The binder covered a patch of a protein kinase domain where two helical stretches and the neighbouring loops present aromatic and aliphatic side chains among polar groups. All the structures and binding effects described here were computed, and none was measured in an experiment.

Target sequence: RECSCLFVHVRESIKAFRLLNVCEGMEYLEAQSFIHRDLAARNCLVNEHNVVKVSDFGMTRYVLDNQYTSSSGAKFPVKWSPPEVLHYSKYSSKSDVWSFGVVMWEIYSGGRTPFENCTNLDVVNDITRGVRLYRPHRASQPLFAIMYRCWHEKPMGRPSFSELLEEIRRLAENPD

Starting design, a 71-residue minibinder: DKYDELHKELYDSIKEQDGEEAGNKLVMKSVDYALKNGDAKRLRNYAKKFKKKNYKKLSKEQQAKLDKFLQ

Here is the predicted structure of the unmutated complex.
Amino acid sequence: RECSCLFVHVRESIKAFRLLNVCEGMEYLEAQSFIHRDLAARNCLVNEHNVVKVSDFGMTRYVLDNQYTSSSGAKFPVKWSPPEVLHYSKYSSKSDVWSFGVVMWEIYSGGRTPFENCTNLDVVNDITRGVRLYRPHRASQPLFAIMYRCWHEKPMGRPSFSELLEEIRRLAENPD
Amino acid sequence: DKYDELHKELYDSIKEQDGEEAGNKLVMKSVDYALKNGDAKRLRNYAKKFKKKNYKKLSKEQQAKLDKFLQ
Repeated sequence: RECSCLFVHVRESIKAFRLLNVCEGMEYLEAQSFIHRDLAARNCLVNEHNVVKVSDFGMTRYVLDNQYTSSSGAKFPVKWSPPEVLHYSKYSSKSDVWSFGVVMWEIYSGGRTPFENCTNLDVVNDITRGVRLYRPHRASQPLFAIMYRCWHEKPMGRPSFSELLEEIRRLAENPD
Repeated sequence: DKYDELHKELYDSIKEQDGEEAGNKLVMKSVDYALKNGDAKRLRNYAKKFKKKNYKKLSKEQQAKLDKFLQ
């Protein structure tokens, strides 16, 4: 059973644990040469024991949209997408790493919407110019440095999920 | 193909949320990005299909930019 307040009532150790779960799932996908393409906090399920599983609820999203009949189609995850996806549809494990950085930001922002009050076109323009999400108050400087590297303009400049897992694990073991 | 479908998905999303002109501006921004960064080959196929369907709806400036990119 999912917790309805995933981001509001969590302590640092819980945030780090959830982040490690997501990263472990993504490292597995990376090792299998699979690309998720829609990594976002909304696609990460948390149970009552704080175990997080990465999912693709594309089918569920379609069913919900049909049931309510107001959606003209699935929304493109602009605010979780790197420049090479937005401009070239060039997906790789490194484009998932960019999205993971946004998930880190979502967790440490208490579930705020990234680029709140920006149109999708504004976001495309901003990230193309080099604008990035700012540091959440609850994210330490070392943690922010990790998510910021996930947003390197060039995919090759972004860490792998294997590297991310080690870095986040070290931060969780040595807070501060 | 599959990549063209993904480009259309983004275009449709922006068009639905911010209107047709915003969708057209997205395509023009991607043309600018490709010209600056030299990774144009993937975008050219999409841009050709976009031109076929939308050319008459574009401003003269947008038409000129798209034509130059596709030369």

The binder's first helix lay across target F76, L86, Y91 and N120. Its second helix met target H87, Y88, L121 and V124, while the following loop and third helix also gathered around target Y88. Each mutant was made from, and compared with, the best design at that point, called the baseline.

The first mutant, K29M, replaced a second-helix lysine that rested against target H87 and T128. It came out ahead in the prediction and became the baseline. The methionine lay against target L121 and N125 instead, and its flexible, uncharged side chain probably suited the leucine's nonpolar surface. Elsewhere, binder D39 traded a salt bridge with target K90 for a hydrogen bond to target Y88.

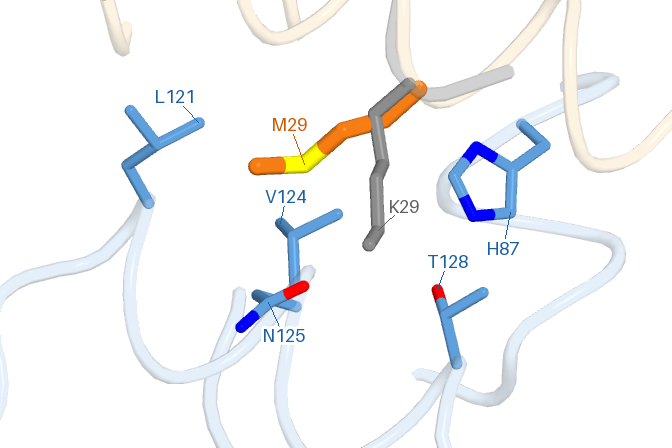
K29M beside target H87, L121, N125 and T128, with the old side chain gray, the new one orange and target residues blue. Only one of the repeated predictions is pictured each time, with dashes for its possible hydrogen bonds; only those that persist from model to model count as bonds in the text.

In D18Q+Y33F+N54Q, the first-helix aspartate had only grazed target T119, N120 and L121, the second-helix tyrosine had sat against target P83, H87 and Y88, and the third-helix asparagine had no lasting contact. Predicted binding was improved, and all three changes were carried forward. Q18 hydrogen-bonded to target T119 and the backbone of L121, F33 kept the ring's contacts and added target T128, and Q54 stayed off the interface. Glutamine's longer reach and the less polar ring may both have helped, but their shares could not be separated.

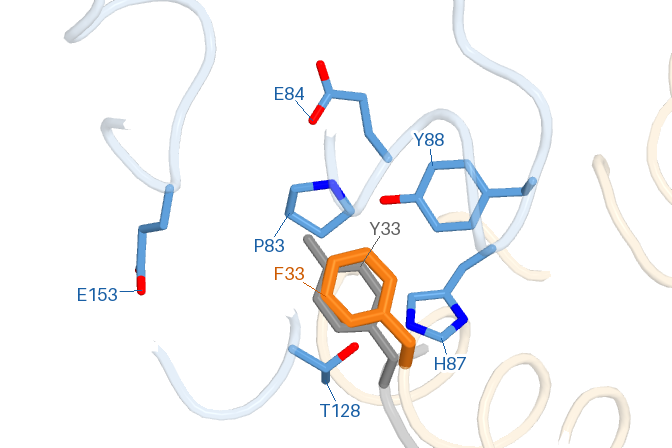
Y33F among target P83, H87, Y88 and T128.

L6T+K25I+S30L altered a first-helix leucine touching target S89 and Y91, a second-helix lysine against target L121, and a nearby serine hydrogen-bonded to target H87. This mutant fell behind the baseline in the prediction. T6 and I25 kept the old partners, with T6 adding target F76, while L30 still touched H87 but could not hydrogen-bond to it. Binder A34 and D39 also left target Y88. Swapping the histidine's small polar partner for a bulky one was a plausible cause, though it was not tested alone.

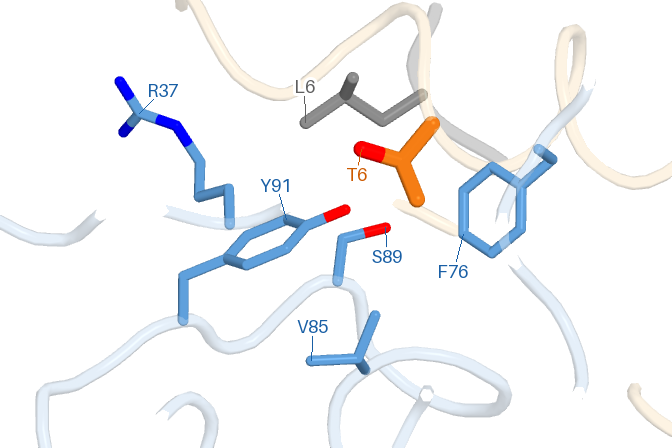
L6T with target F76, S89 and Y91.

E9R+A34G+R42G involved a first-helix glutamate against target F76, a second-helix alanine against target Y88, and a loop arginine touching target Y88 and K90. The prediction put it ahead, making it the new baseline. R9 kept the F76 contact and added a hydrogen bond to the backbone of target K75. The new glycines made little or no contact, but target Y88 now hydrogen-bonded to the backbone of binder G38 and touched binder L43. Trimming the side chains may have let the loop settle around that tyrosine, and it removed a positive charge from beside target K90. Any of these effects could have contributed.

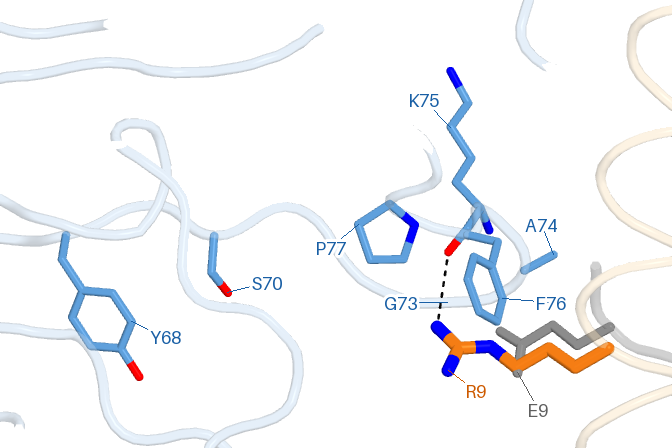
E9R beside target G73, A74, K75, F76 and P77.

In L10S+S13E+F33Y, the first-helix leucine had bridged target F76 and L86, the serine had brushed target A74, K75 and F76, and the phenylalanine had met target P83, H87, Y88 and T128. Predicted binding was sharply reduced. S10 no longer reached L86 and Y33 lost T128, although E13 made fuller contact with K75 and F76. Removing a leucine from between two hydrophobic target residues probably accounted for part of the loss.

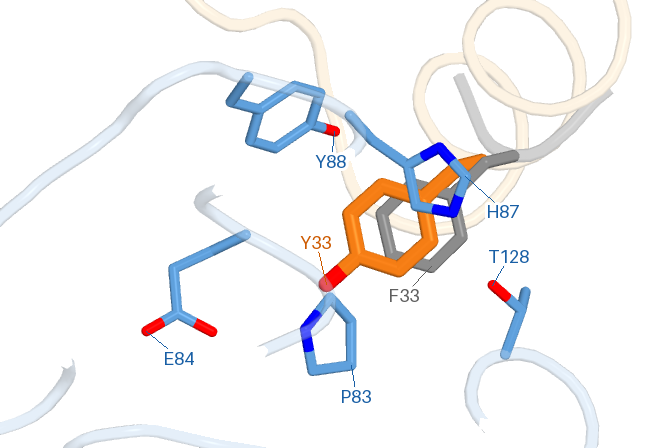
F33Y with target P83, E84, H87, Y88 and T128.

R9L+A22L+K25E replaced the arginine that engaged target K75 and F76, a second-helix alanine at the edge of target L121, and the lysine lying on that same leucine. It came out far behind in the prediction. The binder could not be placed reliably on the target, so there were no trustworthy new contacts to explain the result.

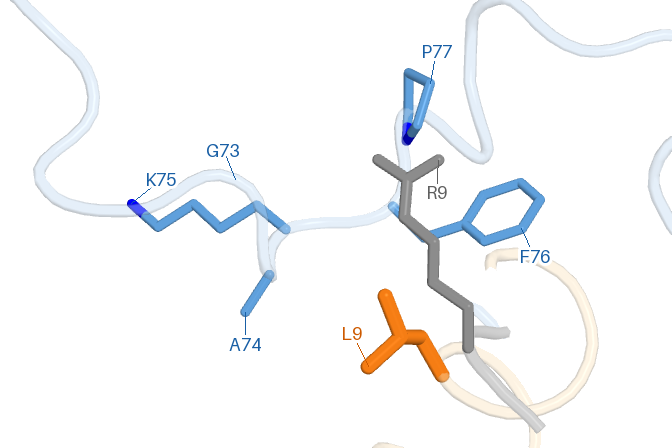
R9L near target K75, F76 and P77.

L6Y+Q18N+F33I changed the leucine on target S89 and Y91, the glutamine bonded to target T119 and the backbone of N120 and L121, and the ring beside target P83, H87, Y88 and T128. The result was a large drop in predicted binding. Y6 gained a hydrogen bond to target R37, but N18 lost the glutamine's bonds, I33 kept only H87 and Y88, and binder G38 lost its bond to Y88. The shorter side chains may have loosened the fit at two separate places.

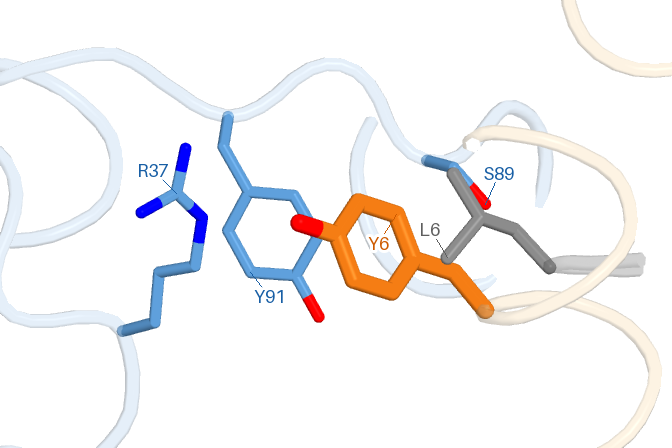
L6Y beside target R37, S89 and Y91.

With I14H+A22M+M29Y, the changes fell on a first-helix isoleucine touching target N120, the alanine near target L121, and the methionine spanning target L121, V124 and N125. Predicted binding was greatly reduced, and no dependable arrangement of the complex emerged. Crowding by larger side chains along this target helix was possible, but there were no contacts to confirm it.

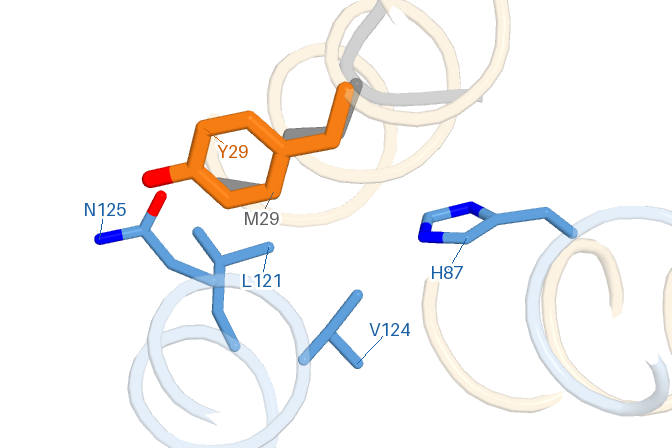
M29Y overlaid on the baseline's pose, with target H87, L121, V124 and N125.

A22T changed only the alanine that had lightly brushed target L121. It finished far behind the baseline in the prediction. The threonine made fuller contact with L121 and no other contacts shifted, so the contacts did not explain the loss. The position may have room only for a small residue, which would also fit the earlier mutants carrying leucine or methionine there.

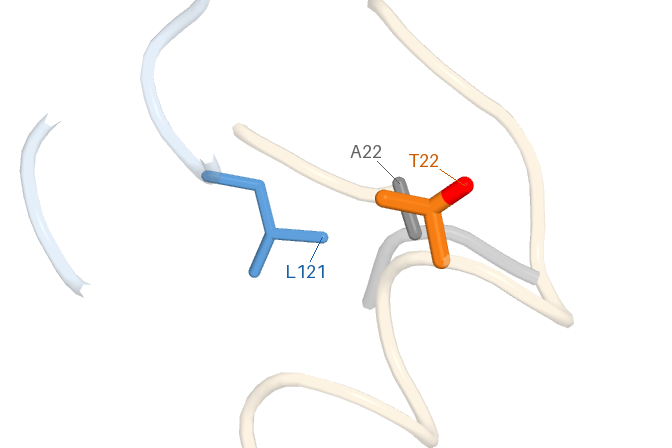
A22T next to target L121.

A22L+F33Y+L43E combined changes to that alanine near target L121, the ring between target P83, H87, Y88 and T128, and a third-helix leucine against target Y88. Predicted binding fell steeply, and the binder's position became uncertain. Added bulk at 22, a restored hydroxyl at 33 and a charge in place of a hydrophobic contact at 43 were all reasonable suspects, but none could be singled out.

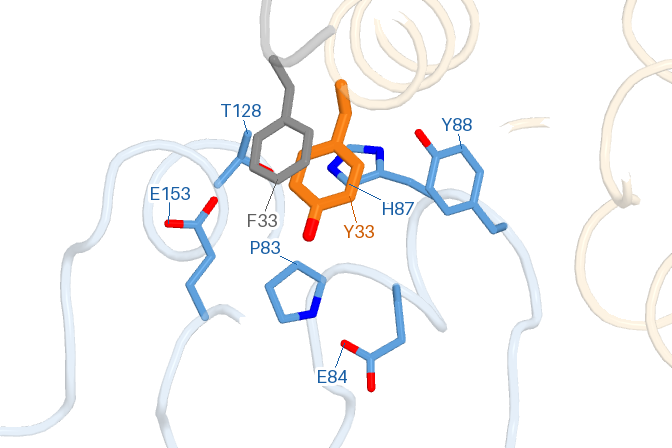
F33Y among target P83, H87, Y88, T128 and E153.

F33I by itself removed the aromatic ring from its seat against target P83, H87, Y88 and T128. Predicted binding was reduced. The isoleucine missed P83 and T128, binder M29 slipped off target L121, and the bond from binder G38 to target Y88 disappeared. A compact branched side chain apparently could not span this site as phenylalanine did. The loss was smaller than with L6Y+Q18N+F33I, suggesting that one or both of the other changes had added to the cost there.

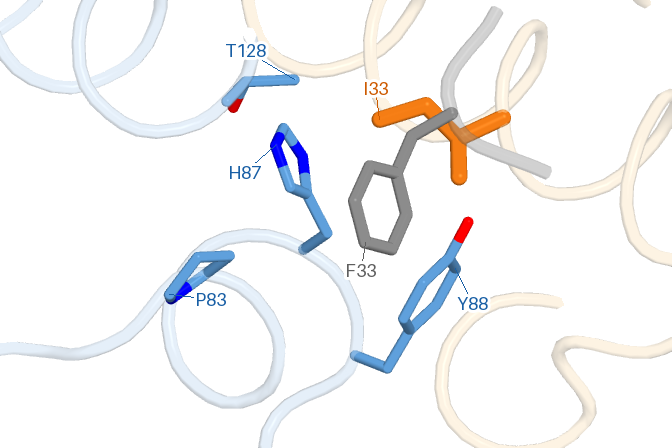
F33I with target P83, H87, Y88 and T128.

Q18V replaced the glutamine that hydrogen-bonded to target T119 and the backbone of N120 and L121. The mutant came out behind in the prediction. Valine touched T119 without making those bonds, while binder I14 picked up target L121 and binder Q17 bonded to the backbone of target N120. A branched, nonpolar residue was probably a poor neighbour for the target's hydroxyl and backbone groups here.

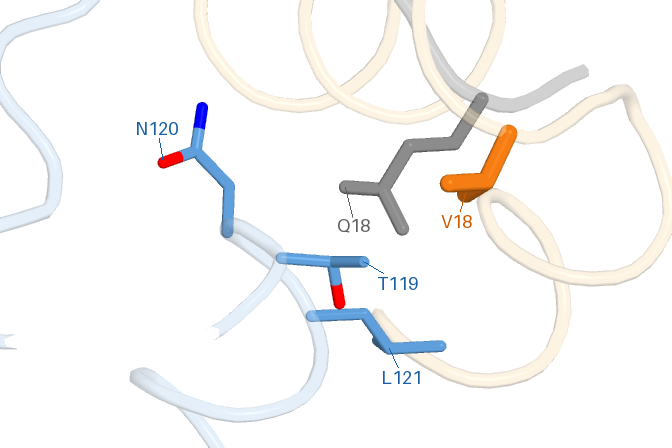
Q18V beside target T119, N120 and L121.

G38Y put a side chain on the loop glycine whose backbone hydrogen-bonded to target Y88. The prediction placed it far behind. The new tyrosine lay against Y88, but the backbone bond was gone. Glycine allows close approaches and backbone angles that other residues resist, and the loop likely relied on that freedom to meet the target.

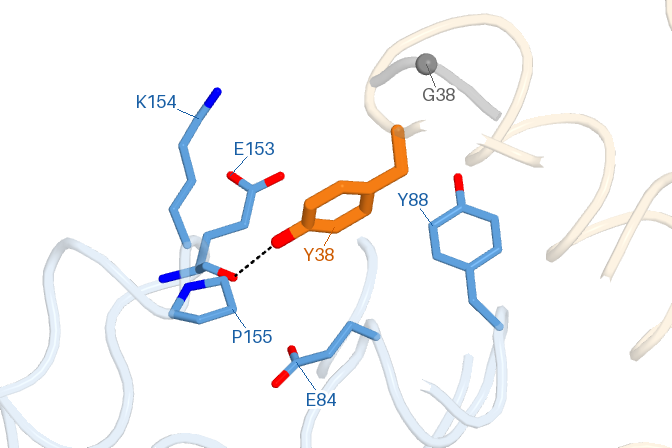
G38Y with the old binder overlaid on the new pose, near target E84, Y88, E153, K154 and P155.

Q18S returned to the glutamine bonded to target T119, N120 and L121. Predicted binding was essentially unchanged, and the baseline kept its glutamine. The serine scarcely reached T119, but binder S13 gained a hydrogen bond to target N120, and binder I14 and Q17 met target L121 and T119, respectively. These neighbours may have compensated. The glutamine's bonds thus seemed dispensable, and valine's cost more likely reflected its shape or nonpolar character.

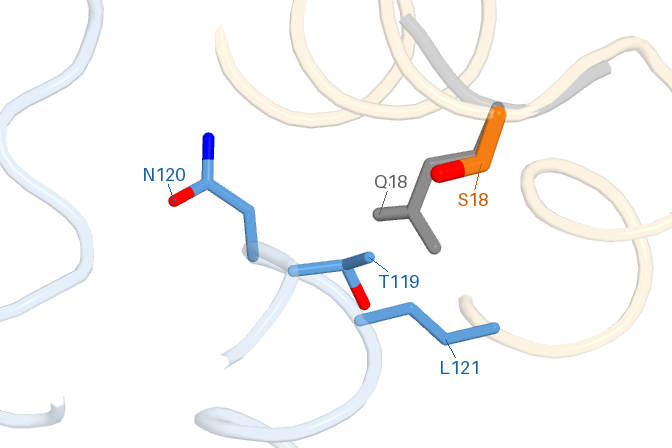
Q18S with target T119, N120 and L121.

H7T exchanged a first-helix histidine that leaned on target Y88. This change reduced predicted binding. The threonine hydrogen-bonded to target S89 but left Y88, and binder L6 lost its contact with S89. Ring-to-ring packing seemed to be worth more here than the new polar bond.

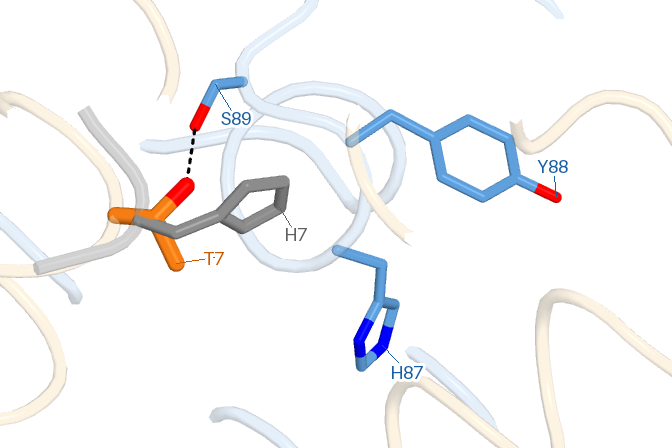
H7T near target H87, Y88 and S89.

Q18K+S30A+F33A altered the glutamine at target T119, the serine bonded to target H87, and the phenylalanine against target P83, H87, Y88 and T128. It trailed the baseline by a wide margin in the prediction, and the model found no convincing placement for it. Stripping away two partners of H87 could explain this, although the lysine may also have played a part.

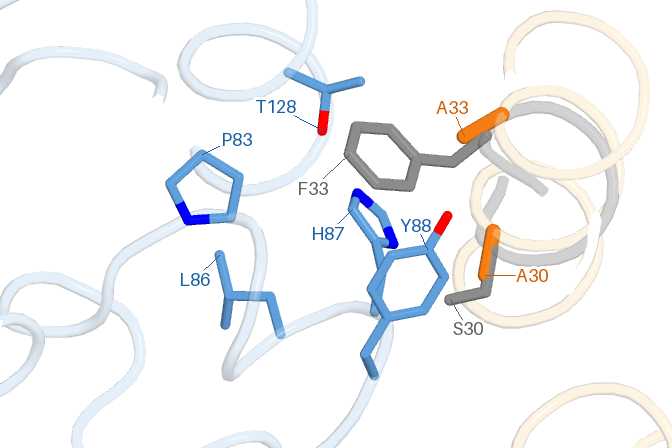
F33A and S30A overlaid on the baseline's pose, with target P83, L86, H87, Y88 and T128.

M29T replaced the methionine lying across target L121, V124 and N125. Predicted binding was reduced. The threonine hydrogen-bonded to N125 and touched target H87 and T128, the original lysine's partners, but it did not reach L121 or V124. Taken with the lysine result, this suggested that methionine's advantage lay in covering the nonpolar face of that target helix.

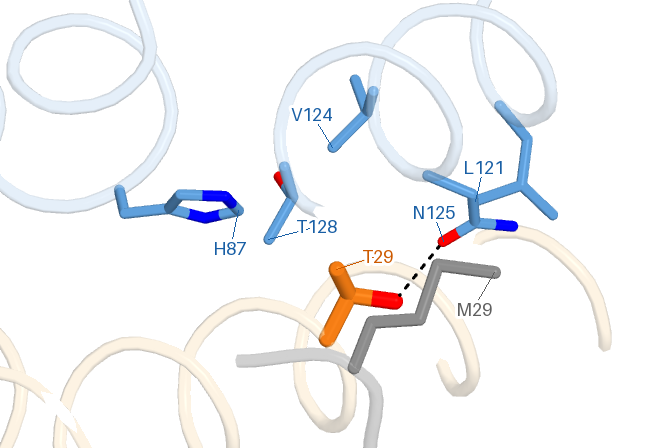
M29T among target H87, L121, V124, N125 and T128.

The best design overall was therefore the fourth mutant, carrying E9R+D18Q+K29M+Y33F+A34G+R42G+N54Q relative to the start. It came out far ahead of the starting design in the prediction, and its interface was modelled with confidence.

Final sequence: DKYDELHKRLYDSIKEQQGEEAGNKLVMMSVDFGLKNGDAKGLRNYAKKFKKKQYKKLSKEQQAKLDKFLQ

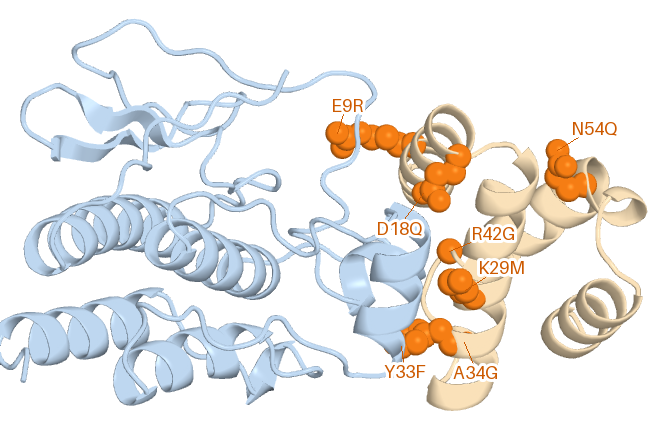
The whole final complex, with the target pale blue, the binder pale orange and the side chains that differ from the start as orange spheres.

Against this target, the predictions favored a binder that closely surrounded target H87 and Y88. That meant phenylalanine at binder position 33, a histidine ring at 7, and glycine at 38 to offer a backbone hydrogen bond. Serine at 30 and leucine at 43 completed this cluster, though they were changed only in combinations. Along target L121, V124 and N125, the preference was for a flexible, nonpolar methionine at binder position 29 and a small alanine at 22, while position 18, facing target T119, accepted either glutamine or serine. Near target F76, the best design had leucine at 10 and arginine at 9, and it had glycines at 34 and 42 around the loop, again on evidence from combined changes.

The predictions argued against enlarging binder position 22, putting bulk at 38, removing the rings at 7 and 33, shortening the methionine at 29, or placing valine at 18. They also gave no reason to trade packing for an extra hydrogen bond, since threonine gained one at both 7 and 29 and came out behind each time.